The target is a DUF484 domain-containing protein from Gammaproteobacteria.

Target sequence: MDEDDIRDFLVQNPDYFQKNPELLGLIEVPHASGAAVSLVERQVSVLRDRNVDLRHRLRDLGSTAKDNDQMFADTRQLVLGLLPAKTVEELEGALIRVLRDIFDIEYASLTLFEEAAEHAGAVRRVPESQLKGKLGGLLVRGNAGCGALRADDFEFLFPGATLVGSAAIALIESNGKALGALAVGSSDAGHYDSDMGTLFLEFAAEVIAGLLQRIDPS

Starting minibinder: SNSSRMYVQMLTLLVALFVVAGGNSEELKEEIIEAAKELSEEEIEEVKKELKEVLSEEDFKVFEEILKEA

In silico complex, binder last:
């Protein structure tokens, strides 16, 4: 695919993203720098007839352009940080380190389901029904969700936690089989609210699922 | 430059994702081949240096075989 062909199509179809607004999310990875500039110009064009929304749209588009660059960097740091893990314990350790050091995440956990675990090791395992029974309300819309938690549910996700807050959780699945859950948390009950996007956490869960399939059972 | 560094980082990520996906994704393999064609030999050696730090010897050999197709 030639960038000049894409540029020519978009120049000849100036309303393409007005008609296809969902594609803005799909082009965040990779090659975003040139496309992001074009998308901002198109968004401004779409909004010119809605004067009340224009200032909000320009702010959101600027933040979105920054978020694309940061998303690429975050994705790269996550994948390269986890890739060397040879065991599930190494994977969990690398995950917690990356999430803490790169993403400034206060609480992180990897929980495997007893029904799915082929790997030996010290990573926590629970029955699938136990996790879904406690946290199924966060997963109503799919494989991931965010929200404030009760103290015992927060402690379940993050053993030893003393402060109640909010969490985001994503199921780790491979070939339709649930392997476990990835969770991140904050002591602030408003930090992970129900409107927060979970795309990055879902991506992280997919990476973990792939790596689990590559780790030798011990 | 920023442009050269970005393409090196992109190829590195594509190879990492290929390995995470189990080494069977034809879409990622084709993206790796196309990205490698855009890089100089010096840039390819930089990618190899980074990947040696994170890949097993077996996975690194797979990447080298893909490069022969480029």
């Amino acid at each position: 695919m030639d960038e000049d062909d894409i540029r020519d199509f978009l120049v000849q179809n100036p309303d393409y993203f007005q008609k296809n607004p969902e594609l803005l999310g799909l082009i965040e990875v990779p090659h975003a720098s040139g496309a992001a500039v074009s998308l901002v110009e198109r968004q401004v064009s779409v909004l010119r007839d809605r004067n009340v929304d224009l200032r909000h749209r320009l702010r959101d588009l600027g933040s979105t352009a920054k978020d694309n660059d940061q998303m690429f960097a975050d994705t790269r740091q996550l994948v390269l940080g986890l890739l060397p893990a040879k065991t599930v314990e190494e994977l969990e350790g690398a995950l917690i380190r990356v999430l803490r050091d790169i993403f400034d995440i206060e609480y992180a956990s990897l929980t495997l389901f007893e029904e799915a675990a082929e790997h030996a090791g010290a990573v926590r395992r629970v029955p699938e029904s136990q996790l879904k029974g406690k946290l199924g309300g966060l997963l109503v819309r799919g494989n991931a969700g965010c929200g404030a938690l009760r103290a015992d549910d927060f402690e379940f996700l993050f053993p030893g936690a003393t402060l109640v807050g909010s969490a985001a959780i994503a199921l780790i699945e491979s070939n339709g089989k649930a392997l476990g859950a990835l969770a991140v948390g904050s002591s602030d009950a408003g930090h992970y609210d129900s409107d927060m996007g979970t795309l990055f956490l879902e991506f992280a869960a997919e990476v973990i699922a792939g790596l689990l399939q590559r780790i030798d059972p011990s | 430059s920023n442009s050269s560094r970005m393409y090196v980082q992109m190829l590195t990520l594509l190879v990492a994702l290929f390995v995470v996906a189990g080494g069977n994704s034809e879409e990622l393999k084709e993206e790796i081949i196309e990205a490698a064609k855009e890089l100089s030999e010096e840039e390819i050696e930089e990618v190899k240096k980074e990947l040696k730090e994170v890949l097993s010897e077996e996975d690194f050999k797979v990447f080298e075989e893909i490069l022969k197709e480029a």

Nothing here was tested at the bench: all structures and all effects on binding are a model's predictions.

Problem: The binder's first helix takes Q to R at position 9, M to K at 10 and A to L at 16, and a loop takes S to T at 56. How does this variant compare with the start?

Solution: It is predicted to be harmful. In a shifted pose, R9 trades packing on target F72 and R76 for a salt bridge to target D69 and contact with A73. K10 stays on target F72, L16 presses on target V79 and L80, and position 56 remains out of contact. Binder L13 and L17 both lose target V79, perhaps crowded away by the larger L16. The start remains the parent, the design on which the next variant is built.

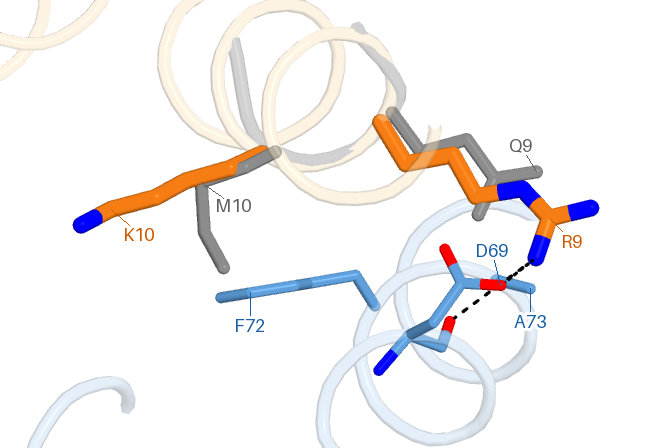
Q to R at 9 and M to K at 10 near target D69, F72 and A73, with the old binder laid onto the new pose (old side chains gray, new orange, target blue). The close-ups each come from a single predicted structure, whose polar contacts are dashed; the text counts only contacts that most of the models share.

Problem: What follows from Q to R at position 9, A to V at 16 and L to Q at 17 in helix 1, with D to L at 59 in helix 4?

Solution: The calculation strongly disfavors them and cannot place the binder reliably. In the parent, L17 lies against target V79 and F203, and D59 pairs with target R214. A polar group on that hydrophobic patch and the loss of a charge partner could both contribute.

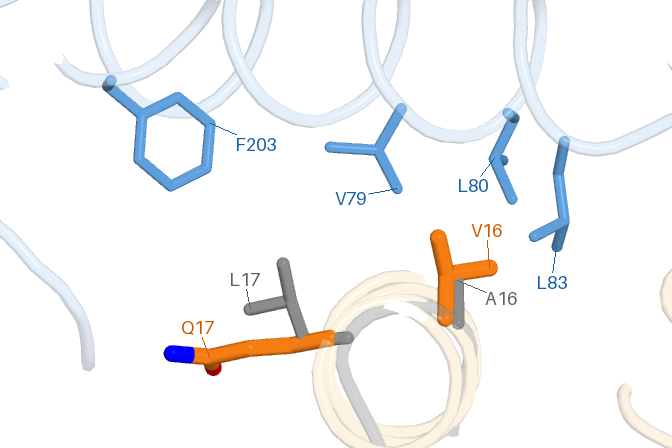
L to Q at 17 and A to V at 16, laid onto the parent's pose near target V79, L80, L83 and F203.

Problem: Helix 1 takes Y to F at position 7 and T to P at 12, while helix 3 takes V to Y at 54. What is the effect?

Solution: These mutations are expected to help, and the variant becomes the parent. The pose shifts, and Y54 rests on target L80 and P84, where valine met L83 and P84. P12 only grazes target R76 and L80, whereas threonine packed on L80. Position 7 has no stable contact either way. The aromatic ring may take over covering L80, but no single mutation can be credited.

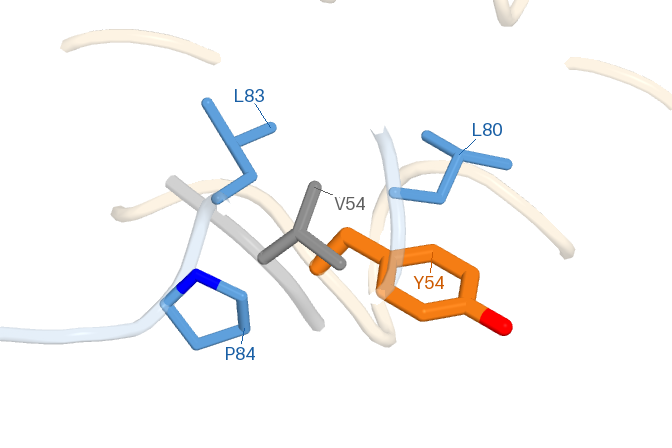
V to Y at 54 beside target L80, L83 and P84.

Problem: How does the binder fare with A to I at position 16, V to D at 19, Y to L at 54 and D to E at 59?

Solution: The set is predicted to be very harmful, leaving no trustworthy pose. The parent's V19 packs against target L83 and R214. Aspartate might suit the arginine, but it would bring a charge beside the leucine. Isoleucine may also be too bulky where A16 just reaches target V79, L80 and L83.

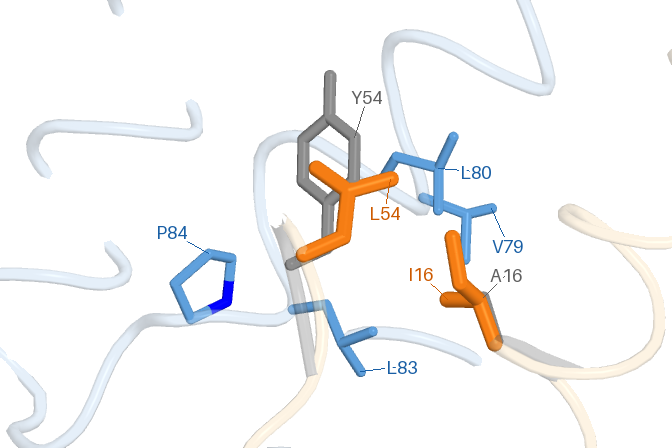
Y to L at 54 and A to I at 16, laid onto the parent's pose near target V79, L80, L83 and P84.

Problem: What about P to T at position 12 and A to L at 16, with E to A at 31 in helix 2?

Solution: This is expected to hurt badly, and the binder's placement becomes uncertain. The parent's P12 and A16 touch the target only lightly, and its E31 has no stable partner, so lost contacts explain little. Crowding at 16 is one possibility.

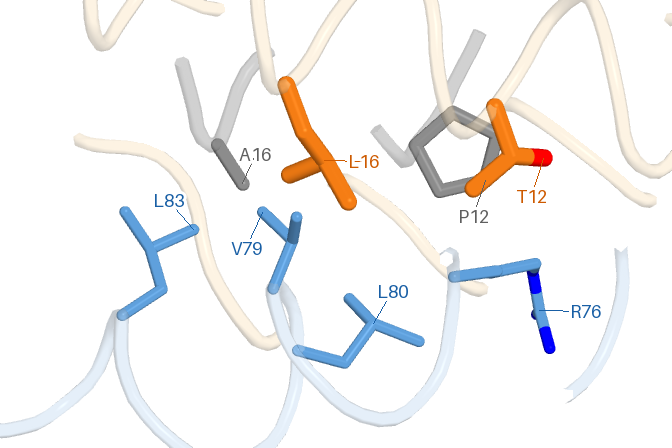
A to L at 16 and P to T at 12 near target R76, V79, L80 and L83.

Problem: A variant combines Q to N at position 9, L to I at 13, V to I at 20 and Y to V at 54. How does it do?

Solution: The calculation favors it, and all four mutations carry forward into a new parent. The pose shifts. Like glutamine, N9 contacts target F72 and hydrogen-bonds to R76, but it also meets A73 and bonds to the backbone of D69. I13 keeps target F72 and R76 while exchanging V79 for L58 and T75. I20 keeps target G210 and L211 while exchanging V207 for L83, and V54 retains only target P84.

Elsewhere, binder M6, P12 and A16 settle onto target F72, R76 and V79 respectively, while binder L17 and V19 lose some packing. Modest changes of shape that preserve polar or hydrophobic character seem to seat helix 1 better, though their separate effects are unknown.

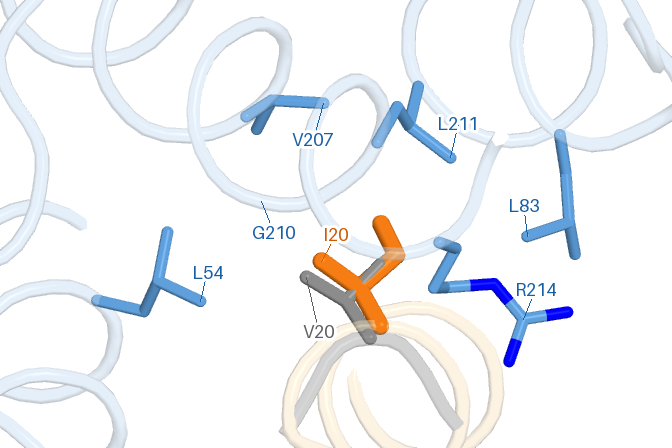
V to I at 20 near target L83, V207, G210 and L211, with the old binder laid onto the new pose.

Problem: What happens with R to Y at position 5, N to Y at 9, I to H at 20 and E to F at 31?

Solution: The variant is strongly disfavored, with no dependable pose. In this parent, R5 and E31 form salt bridges to target D69 and R55, which neutral rings cannot replace. Tyrosine probably cannot reproduce N9's hydrogen bonds either, and histidine brings polarity to I20's hydrophobic site.

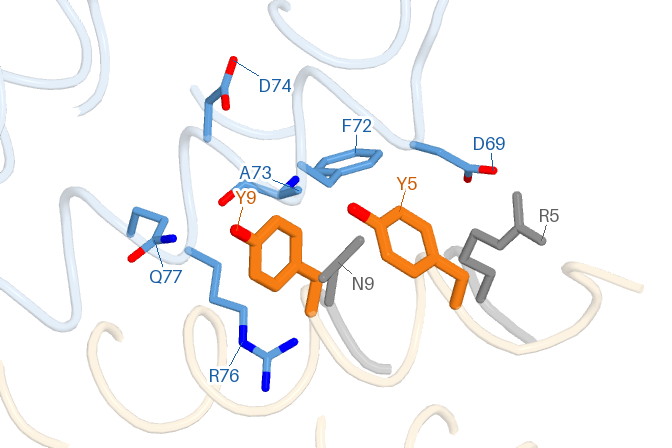
N to Y at 9 and R to Y at 5, laid onto the parent's pose near target D69, F72, A73 and R76.

Problem: Consider N to I at position 2, I to L at 13, I to V at 20 and, in helix 2, L to T at 28. Which way does it go?

Solution: It is predicted to be very harmful. V20 loses target L83, and T28 swaps packing on target R55 for a hydrogen bond to N51. Yet L13 keeps its partners and adds target V79, binder E27 gains a salt bridge to target R55, and position 2 still skims target D69. The contacts do not readily explain so large a decline.

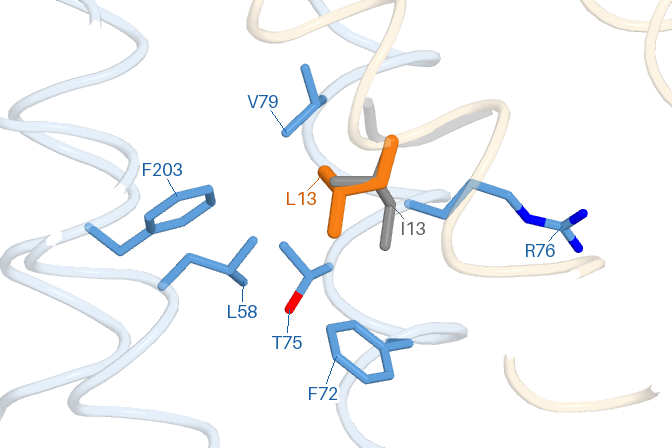
I to L at 13 among target L58, F72, T75, R76 and V79.

Problem: What is the result of P to S at position 12, E to Q at 30, E to A at 31 and, in a loop, L to M at 55?

Solution: They are expected to hurt. S12 and M55 preserve contact with target R76 and L83 respectively, and position 30 has no regular partner. A31 gives up the salt bridge to target R55, and binder E27 and L28 also leave that arginine, suggesting a loosened helix 2.

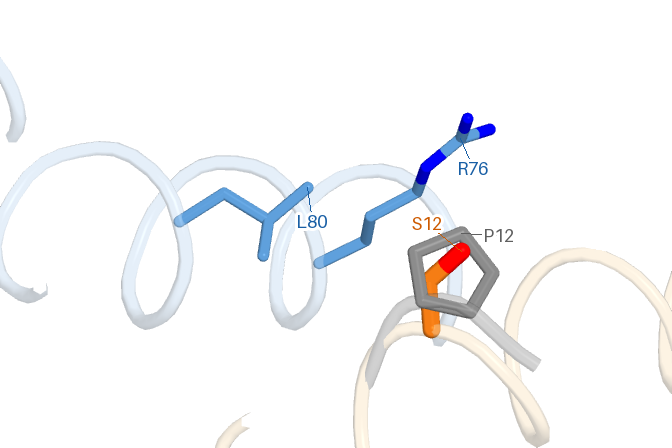
P to S at 12 beside target R76 and L80.

Problem: Helix 1 takes A to D at position 16, L to V at 17 and A to V at 21. How does the design respond?

Solution: The calculation heavily disfavors it and finds no convincing pose. The parent's A16 rests on target V79, a costly place to bury a charge. Valine may also fall short of target L54 and F203, which L17 reaches. Binder A21 only brushes target R50 and N51, so its role is unclear.

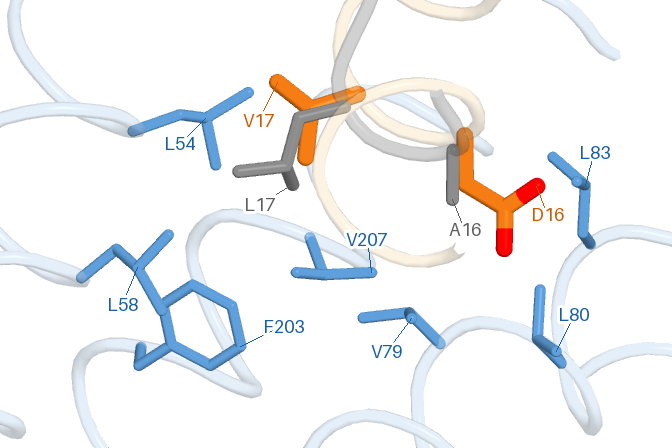
A to D at 16 and L to V at 17, laid onto the parent's pose near target L54, V79, L83 and F203.

Problem: How do R to Q at position 5, M to L at 6, A to V at 16 and E to Y at 31 perform?

Solution: Together they are predicted to be very harmful. The salt bridges to target D69 and R55 disappear and the pose moves. L6 adds target Q43 and L47, Y31 finds target E41, and V16 gains target L83 as binder I20 loses it. The new packing apparently fails to make up for the losses.

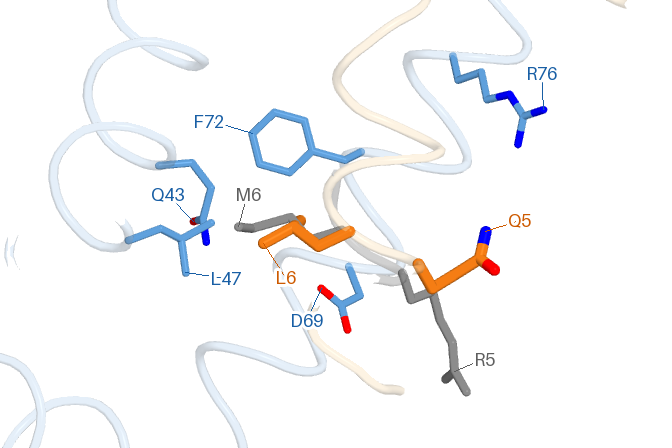
M to L at 6 and R to Q at 5 near target Q43, L47, D69 and F72, with the old binder laid onto the new pose.

Problem: What comes of N to G at position 2, R to F at 5, E to N at 31 and D to V at 59?

Solution: Expect them to hurt greatly. F5 still lies on target D69 but cannot pair with its charge, while N31 and V59 forfeit the bridges to target R55 and R214. G2 makes no lasting contact, and binder I13 leaves target L58 as the pose shifts. The charge pairs plausibly help hold the binder in register.

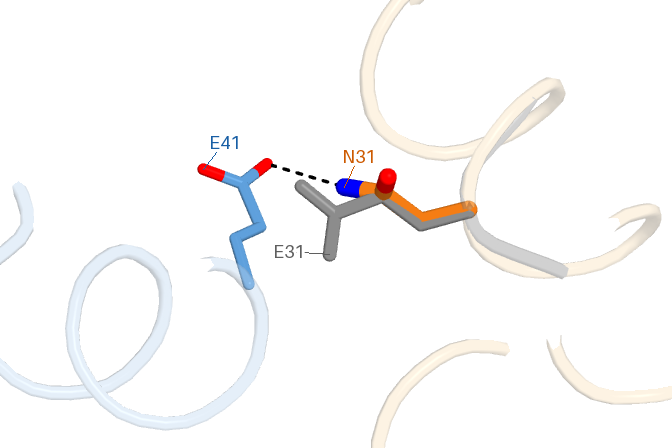
E to N at 31 near target E41, with the old binder laid onto the new pose.

Problem: Take M to L at position 10, P to Y at 12, E to W at 31 and, in helix 3, L to N at 51. What is the outcome?

Solution: The variant is strongly disfavored, and its pose is unresolved. Large rings replace the parent's P12, against target R76, and E31, paired with target R55, so crowding and a lost charge are candidate causes. The changes to M10, on target F72, and L51, near target L80, may contribute too.

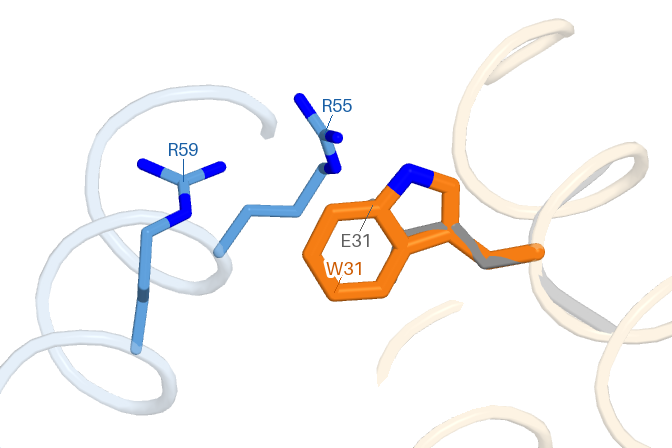
E to W at 31, laid onto the parent's pose near target R55 and R59.

Problem: What if P to S at position 12 and L to M at 55 come with S to T at 56?

Solution: This is predicted to be harmful. S12 stays on target R76, but binder N9 loses its hydrogen bond there. M55 now only skims target L83, and position 56 remains unengaged. Since E31 is intact, the earlier decline with S12 and M55 need not have come solely from helix 2.

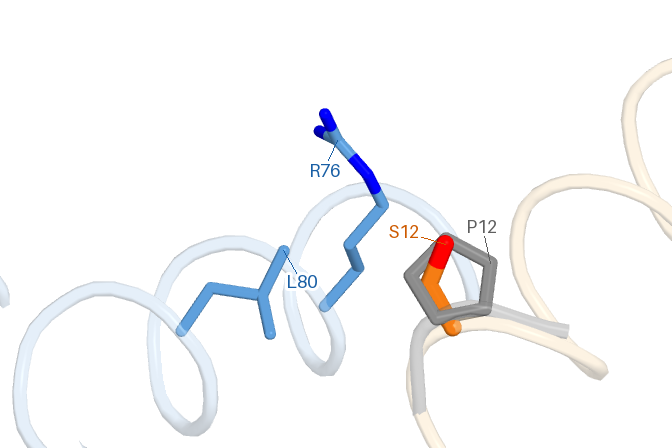
P to S at 12 with target R76 and L80.

Problem: Three helices change at once, with M to F at position 10, E to Q at 27 and E to D at 50. How does that compare with the parent?

Solution: It is expected to hurt considerably. F10 adds target L58 to F72, but Q27 lets go of target R55. The shorter D50 keeps the salt bridge to target R76 without packing on L80. Binder N9 loses its bond to target R76, and binder S25 leaves target N51. These scattered losses may add up.

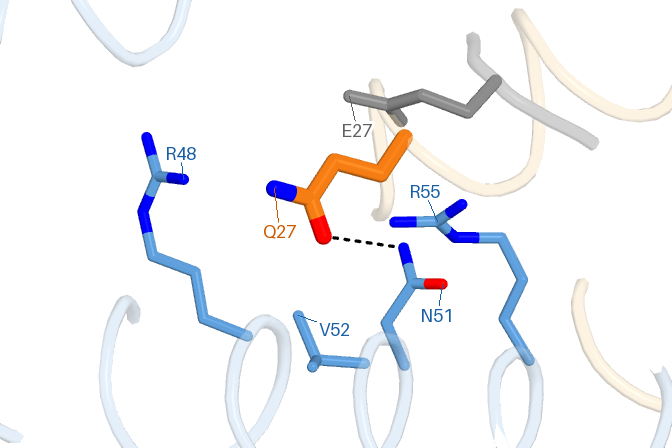
E to Q at 27 near target R48, N51, V52 and R55.

Problem: What is the effect of M to Q at position 10, L to I at 28, E to D at 50 and L to A at 51?

Solution: The calculation strongly disfavors the set and gives no reliable placement. The parent's M10, L28 and E50 lean on target F72, R55 and L80 respectively. More polar, differently branched or shorter side chains may fit these surfaces less well.

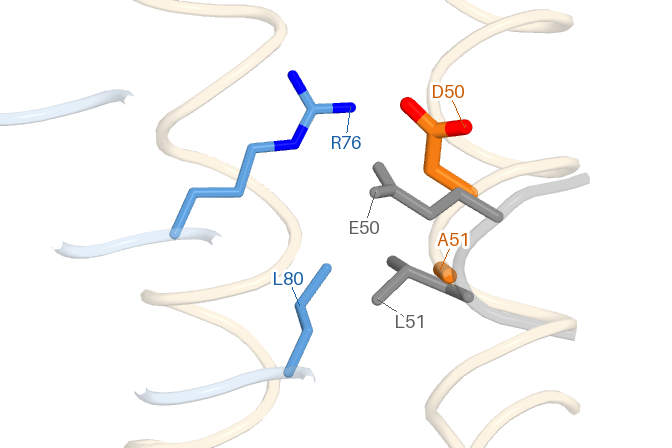
E to D at 50 and L to A at 51, laid onto the parent's pose near target R76 and L80.

The best design is the sixth variant, which the calculation favors far above the start. It carries Y to F at position 7, Q to N at 9, T to P at 12, L to I at 13 and V to I at 20, with position 54 back at valine.

Final sequence: SNSSRMFVNMLPILVALFVIAGGNSEELKEEIIEAAKELSEEEIEEVKKELKEVLSEEDFKVFEEILKEA

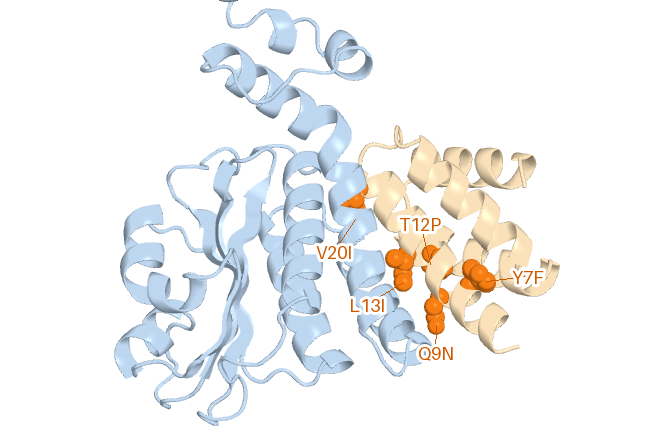
The whole final complex, with the target pale blue, the binder pale orange and side chains that differ from the start as orange spheres.

Against this target, the predictions favor a largely hydrophobic face on helix 1: M6, M10 and I13 around target F72, a small A16 on target V79, L17 on target L54 and F203, and I20 on target L83, G210 and L211. Binder V54 and L55 extend that surface over target P84 and L83. They also favor a short hydrogen-bonding N9, a compact P12, and complementary charges, with binder R5, E31, E50 and D59 facing target D69, R55, R76 and R214 respectively.

The predictions argue against enlarging position 16, putting polar groups at 10, 17, 19 or 20, shortening E50 or removing the salt bridges. Because every variant combines several mutations, each of these preferences remains an inference.